# Fitting an antibody to a PepSY domain

The starting design was an antibody Fv whose heavy-chain loops lay across the strands of its target, a PepSY domain-containing protein from *Halotalea alkalilenta*. None of these antibodies was made or tested; all structures and binding effects were predicted.

Target sequence: MALTWSIAPARAELDQNDALDLTEQGKILPLEEIIAQARHFHEGKLIEAMLEYHAPHYVYRLEILDEHGQVWDVLFDAASGERITTE

Starting design: VH: QVQLVQSGAEVRKPGASVTVSCKTSGYIVIMRRTVWVRQAPGQGLEWMGVIFPLVDDAYFAQKFKGRVTLTRDTSTSTVFMELSSLRSDDTAIYYCARGERDPSLSPANYRFAFWGQGTLVTVSS VL: DIVMTQSPLSLPVTPGEAASISCRSSQSLLDSGGKNALDWYLQKPGQSPQLLIYLASNRFTGVPHRFSGSGSGTEFTLKISRVEAEDVGVYYCMQSLEGYTFGQGTKVEIK

Antibody residues are labelled heavy or light and numbered sequentially along each chain.

In CDR-H1, heavy I28, V29 and I30 rested on the target, while heavy R32 and R33 both paired with target E48. In CDR-H2, heavy F52, L54 and V55 covered the strand from target L46 to A49, and heavy D57 formed a salt bridge with target K45. In CDR-H3, heavy R101 paired with target E63 and D73, despite the like charge of target R61 nearby, and heavy Y110 hydrogen-bonded to target E63.

Each design was built from the best design so far, and its changes were carried forward only if predicted binding improved.

## 1. Heavy L54F

Heavy L54, which lay against target L46, E48 and A49, became phenylalanine. With L54F present, predicted binding appeared diminished. The variant had no reliable placement on the target, perhaps because the rigid ring was too bulky for the space leucine filled.

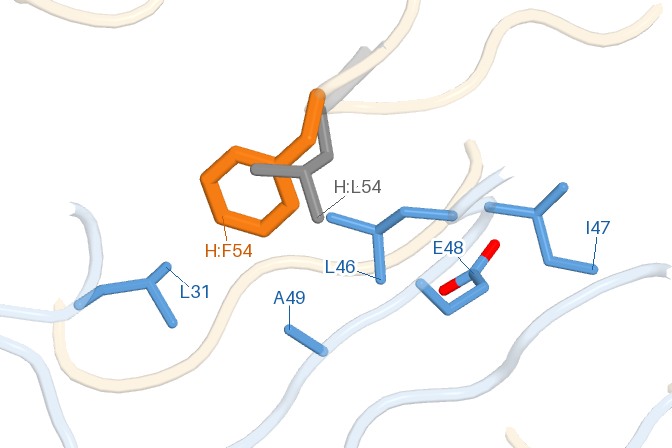
Heavy L54F overlaid on the earlier pose near target L31 and L46 to A49, with the old side chain gray, the new one orange and target residues blue. Throughout, dashed lines are the polar contacts of just the one model drawn; the text goes by what most predictions agree on, which may be fewer bonds.

## 2. Heavy P103I + S104P

In CDR-H3, heavy P103 grazed target R11, E52 and R61, while heavy S104 had no lasting contact. Computed affinity following P103I + S104P turned out lower. No clear binding mode emerged. Proline restricts the backbone, so moving it along by one position may have reshaped the loop.

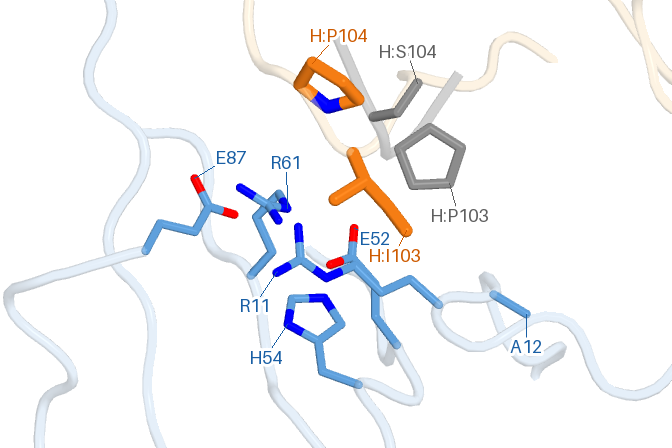
Heavy P103I + S104P with target R11, A12, E52, H54, R61 and E87.

## 3. Heavy L54N

Asparagine replaced the heavy-chain leucine that covered target L46, E48 and A49. The modelled grip of the L54N variant loosened. Its contacts were uncertain, but a shorter, polar amide probably could not reproduce leucine's nonpolar packing against the strand.

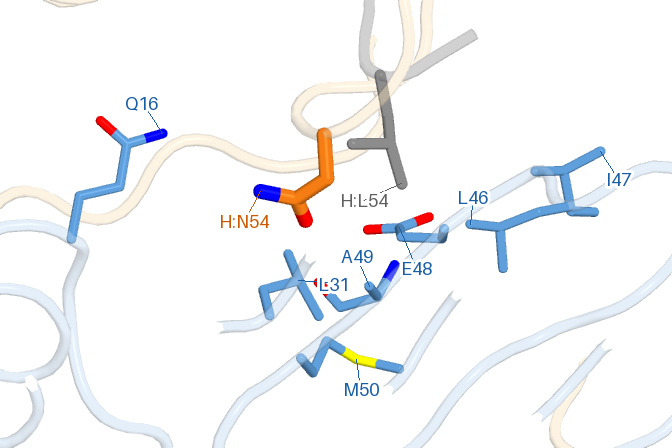
Heavy L54N with target Q16, L31 and L46 to M50.

## 4. Heavy R32H + L54T

Heavy R32 formed salt bridges with target E13 and E48 and touched M50, while heavy L54 covered target L46, E48 and A49. The predicted consequence of R32H + L54T was worse binding. The complex was poorly defined. Histidine is mostly uncharged and threonine is small and polar, so either change could have been responsible.

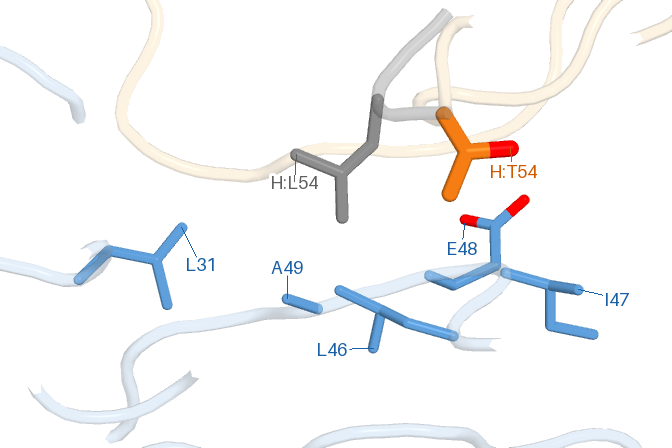
Heavy L54T overlaid on the earlier pose, with target L31 and L46 to A49.

## 5. Heavy I30Y + F52K

Heavy I30 nestled among target L31, A49, M50 and L51, and heavy F52 leaned on target E48. For I30Y + F52K, the direction of predicted binding was downward. No dependable pose resulted. Tyrosine may have crowded the nonpolar patch, or lysine, although opposite in charge to target E48, may have been a poor substitute for a flat ring.

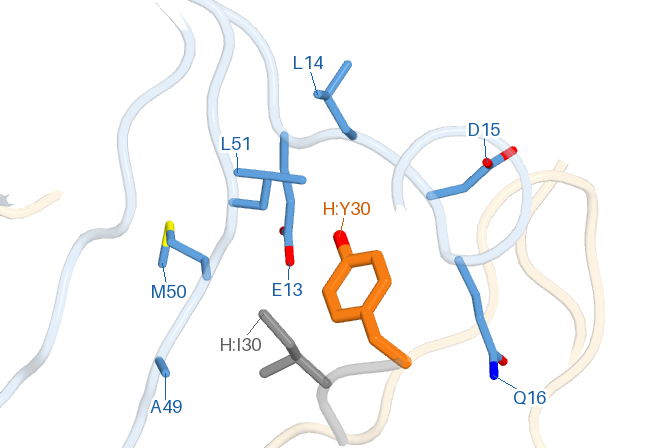
Heavy I30Y overlaid on the earlier pose, with target E13 to Q16 and A49 to L51.

## 6. Heavy R32F + S104D

Phenylalanine replaced heavy R32, the partner of target E13 and E48, and aspartate replaced heavy S104, which had no regular partner. In the presence of R32F + S104D, modelled binding appeared weaker. The antibody's position was unresolved. Both changes made it more negative, which plausibly suited this acidic surface badly.

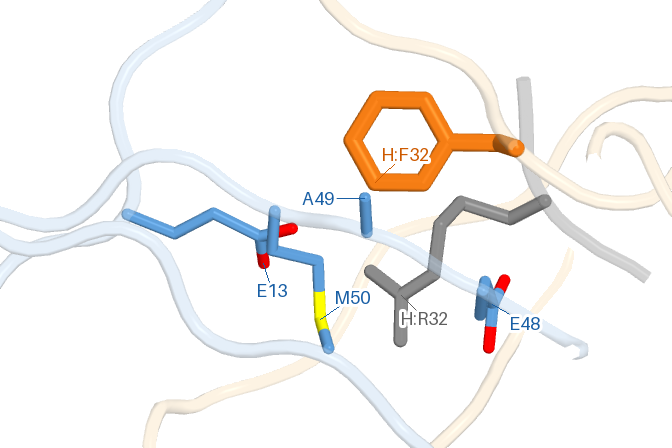
Heavy R32F with target E13, E48, A49 and M50.

## 7. Heavy A108L

Heavy A108 in CDR-H3 only brushed target E63. Predicted affinity after A108L came out lower. No trustworthy contacts could be assigned, though a projecting leucine may have been hard to accommodate beside the charged target E63 and D73.

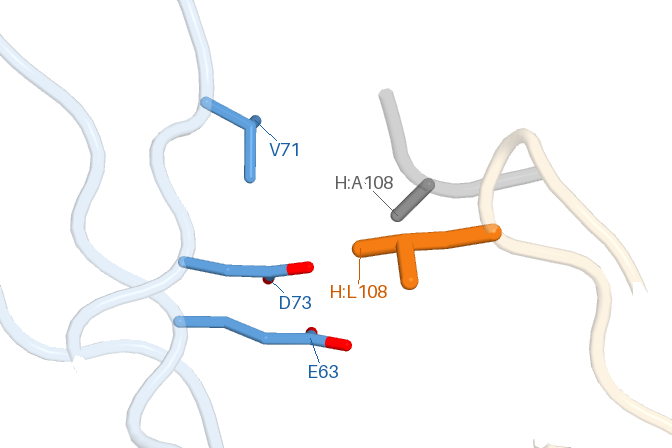
Heavy A108L with target E63, V71 and D73.

## 8. Heavy L54I + light S32V

Heavy L54 sat on target L46, E48 and A49, whereas light S32 in CDR-L1 made no sustained contact. With isoleucine and valine in their respective places, the predicted grip slackened. The pose was uncertain. Isoleucine branches closer to the backbone than leucine and may have fitted poorly, but this design did not separate the two changes.

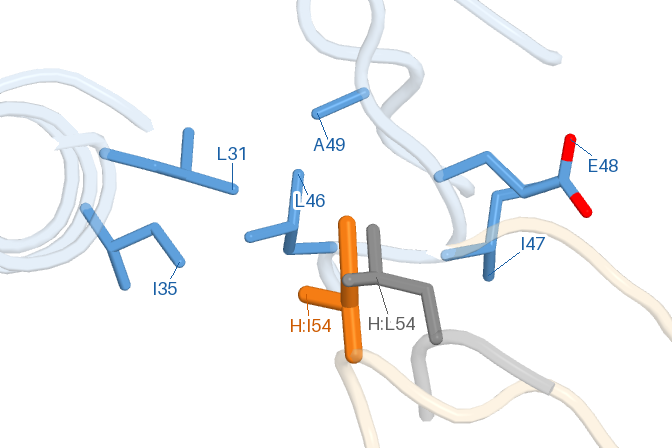
Heavy L54I with target L31, I35 and L46 to A49.

## 9. Heavy L54I + Y110K

The same change at heavy L54 was paired with lysine at heavy Y110, which touched target E48 and hydrogen-bonded to E63. Together, L54I + Y110K worsened computed binding. No convincing arrangement emerged. Packing may have suffered at either site, since both side chains changed shape.

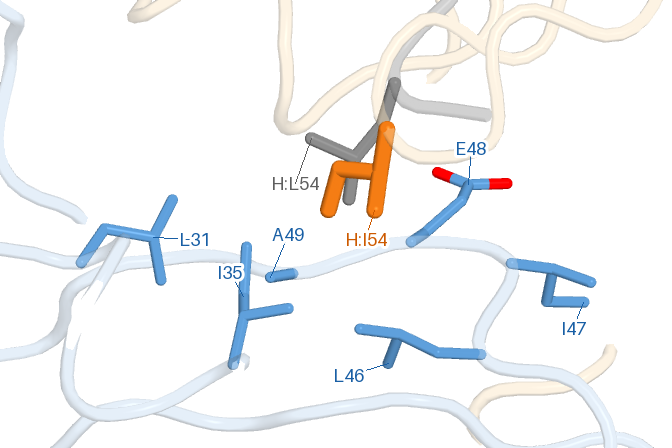
Heavy L54I beside target L31, I35 and L46 to A49.

## 10. Heavy F52N + A108N

Heavy F52 rested on target E48, and heavy A108 lay just within reach of target E63. With F52N + A108N, predicted binding moved downward. The interface could not be placed reliably. Losing the aromatic surface was one possible cause, and enlarging the alanine was another.

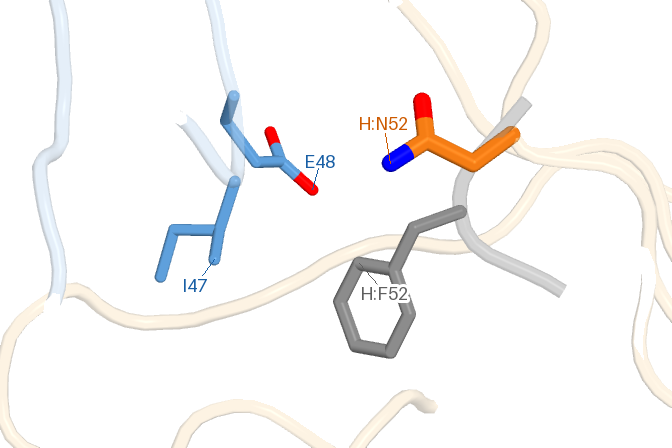
Heavy F52N with target I47 and E48.

## 11. Heavy V29F + D57E

Heavy V29 touched target A19 and made a backbone hydrogen bond to Q16, both helical residues, while heavy D57 paired with target K45. In the presence of V29F + D57E, predicted binding appeared greatly enhanced, and this became the best design so far.

The pose shifted. Heavy F29 only skimmed target Q16, and heavy E57 kept the salt bridge. Heavy Y27 gained packing against target E13, and heavy I28 against target L14 and D15, while heavy I30 left target L31, A49 and M50. The benefit therefore seemed to come from reseating CDR-H1 on a target loop. Glutamate's extra reach may have accommodated that movement, but neither change could be credited alone.

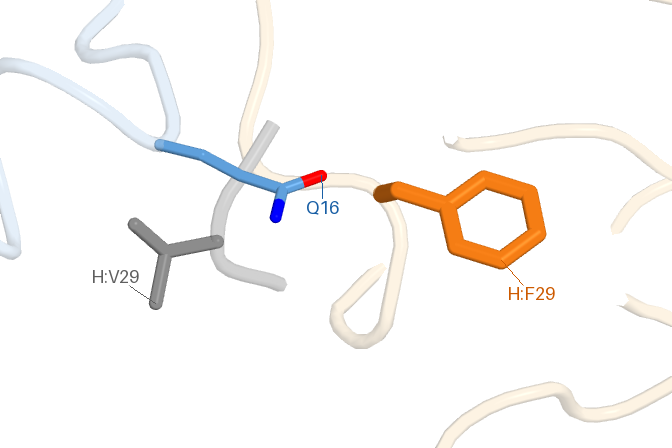
Heavy V29F with target Q16, the old antibody overlaid on the new pose.

## 12. Heavy T34I

Heavy T34 in CDR-H1 had no consistent contact with the target. Computed affinity following T34I turned out higher, and the change was kept alongside V29F + D57E.

Isoleucine likewise stayed out of the interface. Elsewhere, light L42 met target W5, and heavy R32 lost its salt bridge to target E13. These contacts did not clearly explain the gain; better packing within the antibody was one possibility.

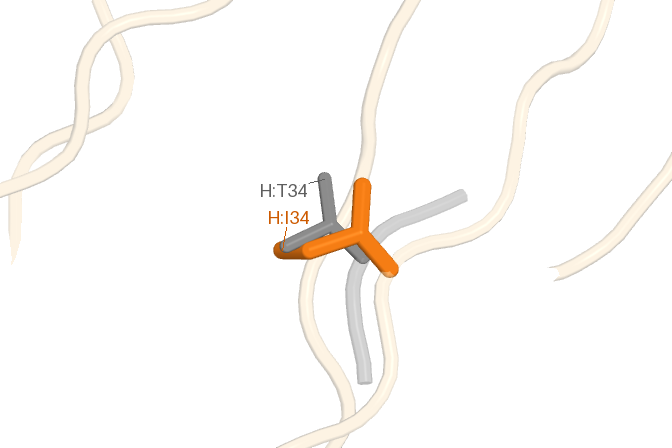
Heavy T34I, with no target residue near enough to draw.

## 13. Light G33N

Light G33 in CDR-L1 had no stable partner on the target. The modelled grip of the G33N variant neither tightened nor loosened appreciably, and glycine was retained. Asparagine found no partner either, which probably explained the lack of effect.

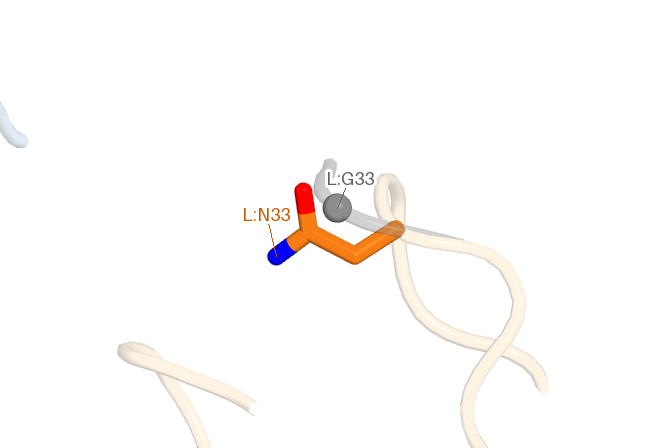
Light G33N, with no target residue close enough to show.

## 14. Heavy Y110K

In the best design so far, heavy Y110 lay against target E48 and hydrogen-bonded to it. The predicted consequence of Y110K was far worse binding.

Lysine formed a salt bridge with target E63. Heavy Y27 lost target E13, heavy I28 gained target A19, and heavy P103 exchanged packing on target R61 for E52. Even on this acidic patch, a new charge pair apparently could not replace tyrosine's combination of ring and hydroxyl.

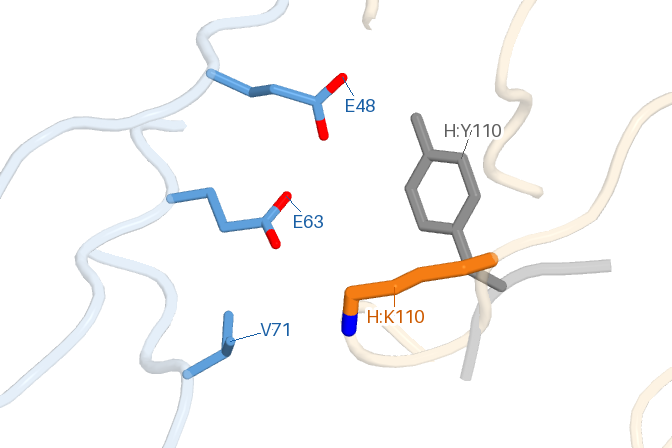
Heavy Y110K with target E48, E63 and V71.

## 15. Heavy L54I

Heavy L54, still against target L46, E48 and A49, became isoleucine with no accompanying change. For L54I, the direction of computed binding was steeply downward.

The pose shifted, and isoleucine met target I35, L46 and I47. Heavy I30 and M31 reached target L31, and heavy M31 made a backbone hydrogen bond with target A49. However, heavy Y27 lost target E13, and heavy I28 lost both its packing and its backbone hydrogen bond with target L14. Moving one methyl group thus seemed enough to draw CDR-H1 away from the target loop.

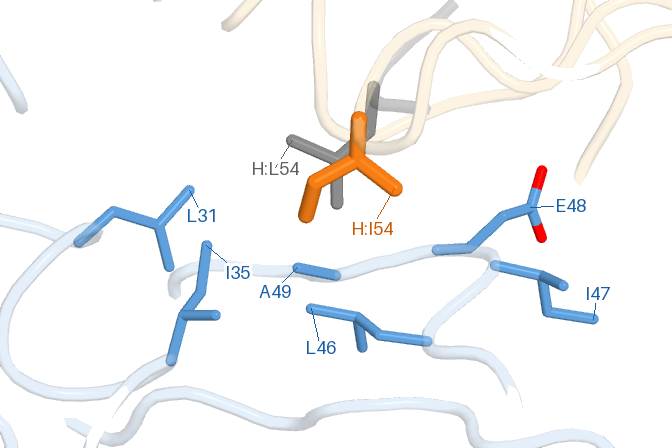
Heavy L54I among target L31, I35 and L46 to A49.

## 16. Heavy L54I + D102L

Isoleucine again replaced heavy L54 on the target strand, and leucine replaced heavy D102, a CDR-H3 residue without persistent target contact. With L54I + D102L present, predicted binding appeared greatly diminished. No settled pose was found. L54I alone had carried a large penalty, so the contribution of D102L remained unknown.

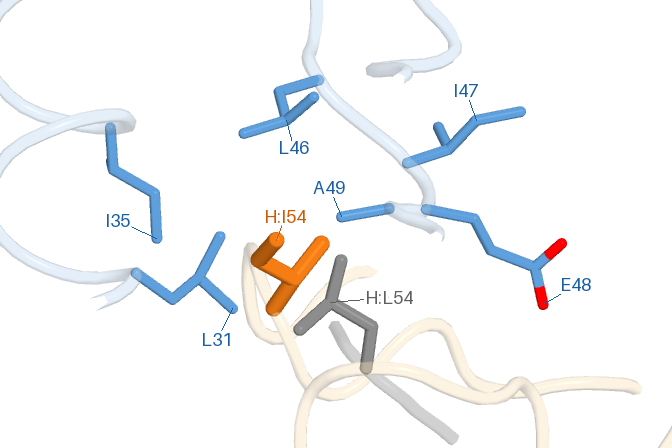
Heavy L54I near target L31, I35 and L46 to A49.

## 17. Heavy P53T + V55N

In CDR-H2, heavy P53 made no regular contact, while heavy V55 lay on target L46 and I47. Modelled affinity following P53T + V55N turned out far lower. The new contacts were indeterminate. Removing proline may have loosened the loop, and asparagine probably matched the two nonpolar target residues poorly.

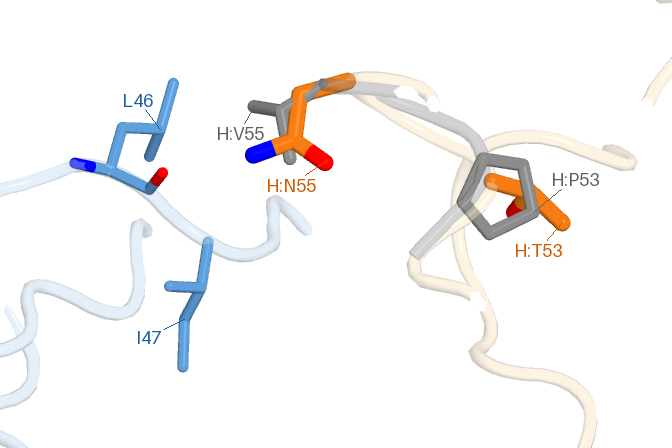
Heavy P53T + V55N overlaid on the earlier pose, with target L46 and I47.

## 18. Heavy A108P + light G99D

In the best design so far, neither heavy A108 nor light G99, in CDR-L3, held a steady contact with the target. With proline and aspartate in their respective places, the predicted grip tightened, and both changes were kept.

Heavy P108 packed against target V71, while light D99 found no partner on the target. Heavy R32 regained its salt bridge with target E13, and heavy P103 traded packing on target R61 for a backbone hydrogen bond to it. Unlike the leucine and asparagine tried earlier, proline may have steadied CDR-H3 while adding a compact nonpolar contact, although its effect was not isolated from that of light G99D.

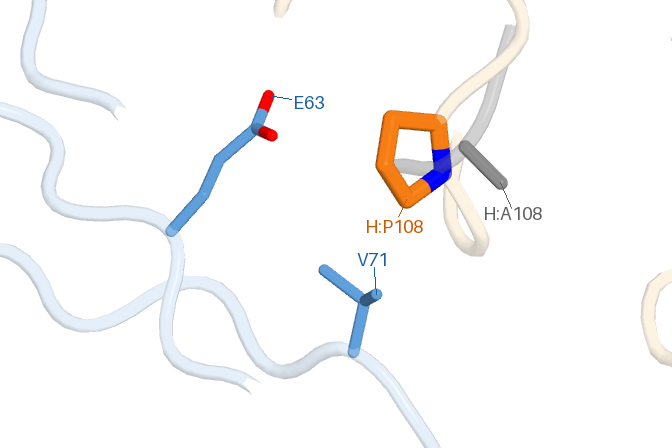
Heavy A108P with target E63 and V71.

## The best design and what the target favored

The best design overall carried heavy V29F + T34I + D57E + A108P and light G99D. It had a well-defined modelled interface and was predicted to bind far better than the starting design.

Final design: VH: QVQLVQSGAEVRKPGASVTVSCKTSGYIFIMRRIVWVRQAPGQGLEWMGVIFPLVDEAYFAQKFKGRVTLTRDTSTSTVFMELSSLRSDDTAIYYCARGERDPSLSPPNYRFAFWGQGTLVTVSS VL: DIVMTQSPLSLPVTPGEAASISCRSSQSLLDSGGKNALDWYLQKPGQSPQLLIYLASNRFTGVPHRFSGSGSGTEFTLKISRVEAEDVGVYYCMQSLEDYTFGQGTKVEIK

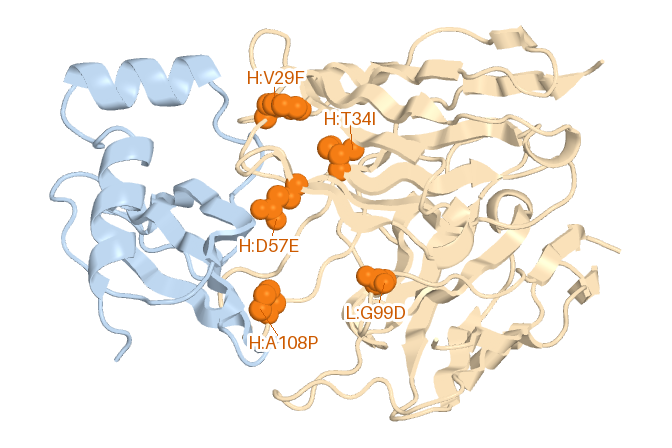
The whole final complex, with the target pale blue, the antibody pale orange and side chains that differ from the start as orange spheres.

The predictions favored a heavy-chain interface with closely fitted nonpolar side chains over target L46 to A49: leucine at heavy 54, flanked by phenylalanine at 52 and valine at 55. The evidence was strongest for leucine, since phenylalanine, asparagine and isoleucine each lowered predicted binding on their own. In the favored pose, heavy Y27 and I28 also lay along target E13 to D15, and heavy M31 covered target A49 to L51 and Y60.

Complementary charges surrounded this packing. Heavy R32 and R98 paired with target E13, heavy R33 with target E48 and E63, heavy R101 with target E63 and D73, and heavy E57 with target K45. Tyrosine at heavy 110 hydrogen-bonded to target E48 and E63, and a compact proline at heavy 108 met target V71.

The predictions argued against reshaping heavy L54, placing leucine at heavy 108, or trading heavy Y110 for lysine. Less directly, because the changes came in pairs, they also argued against removing the charge of heavy R32, replacing the prolines at heavy 53 and 103, or making heavy 52 and 55 polar.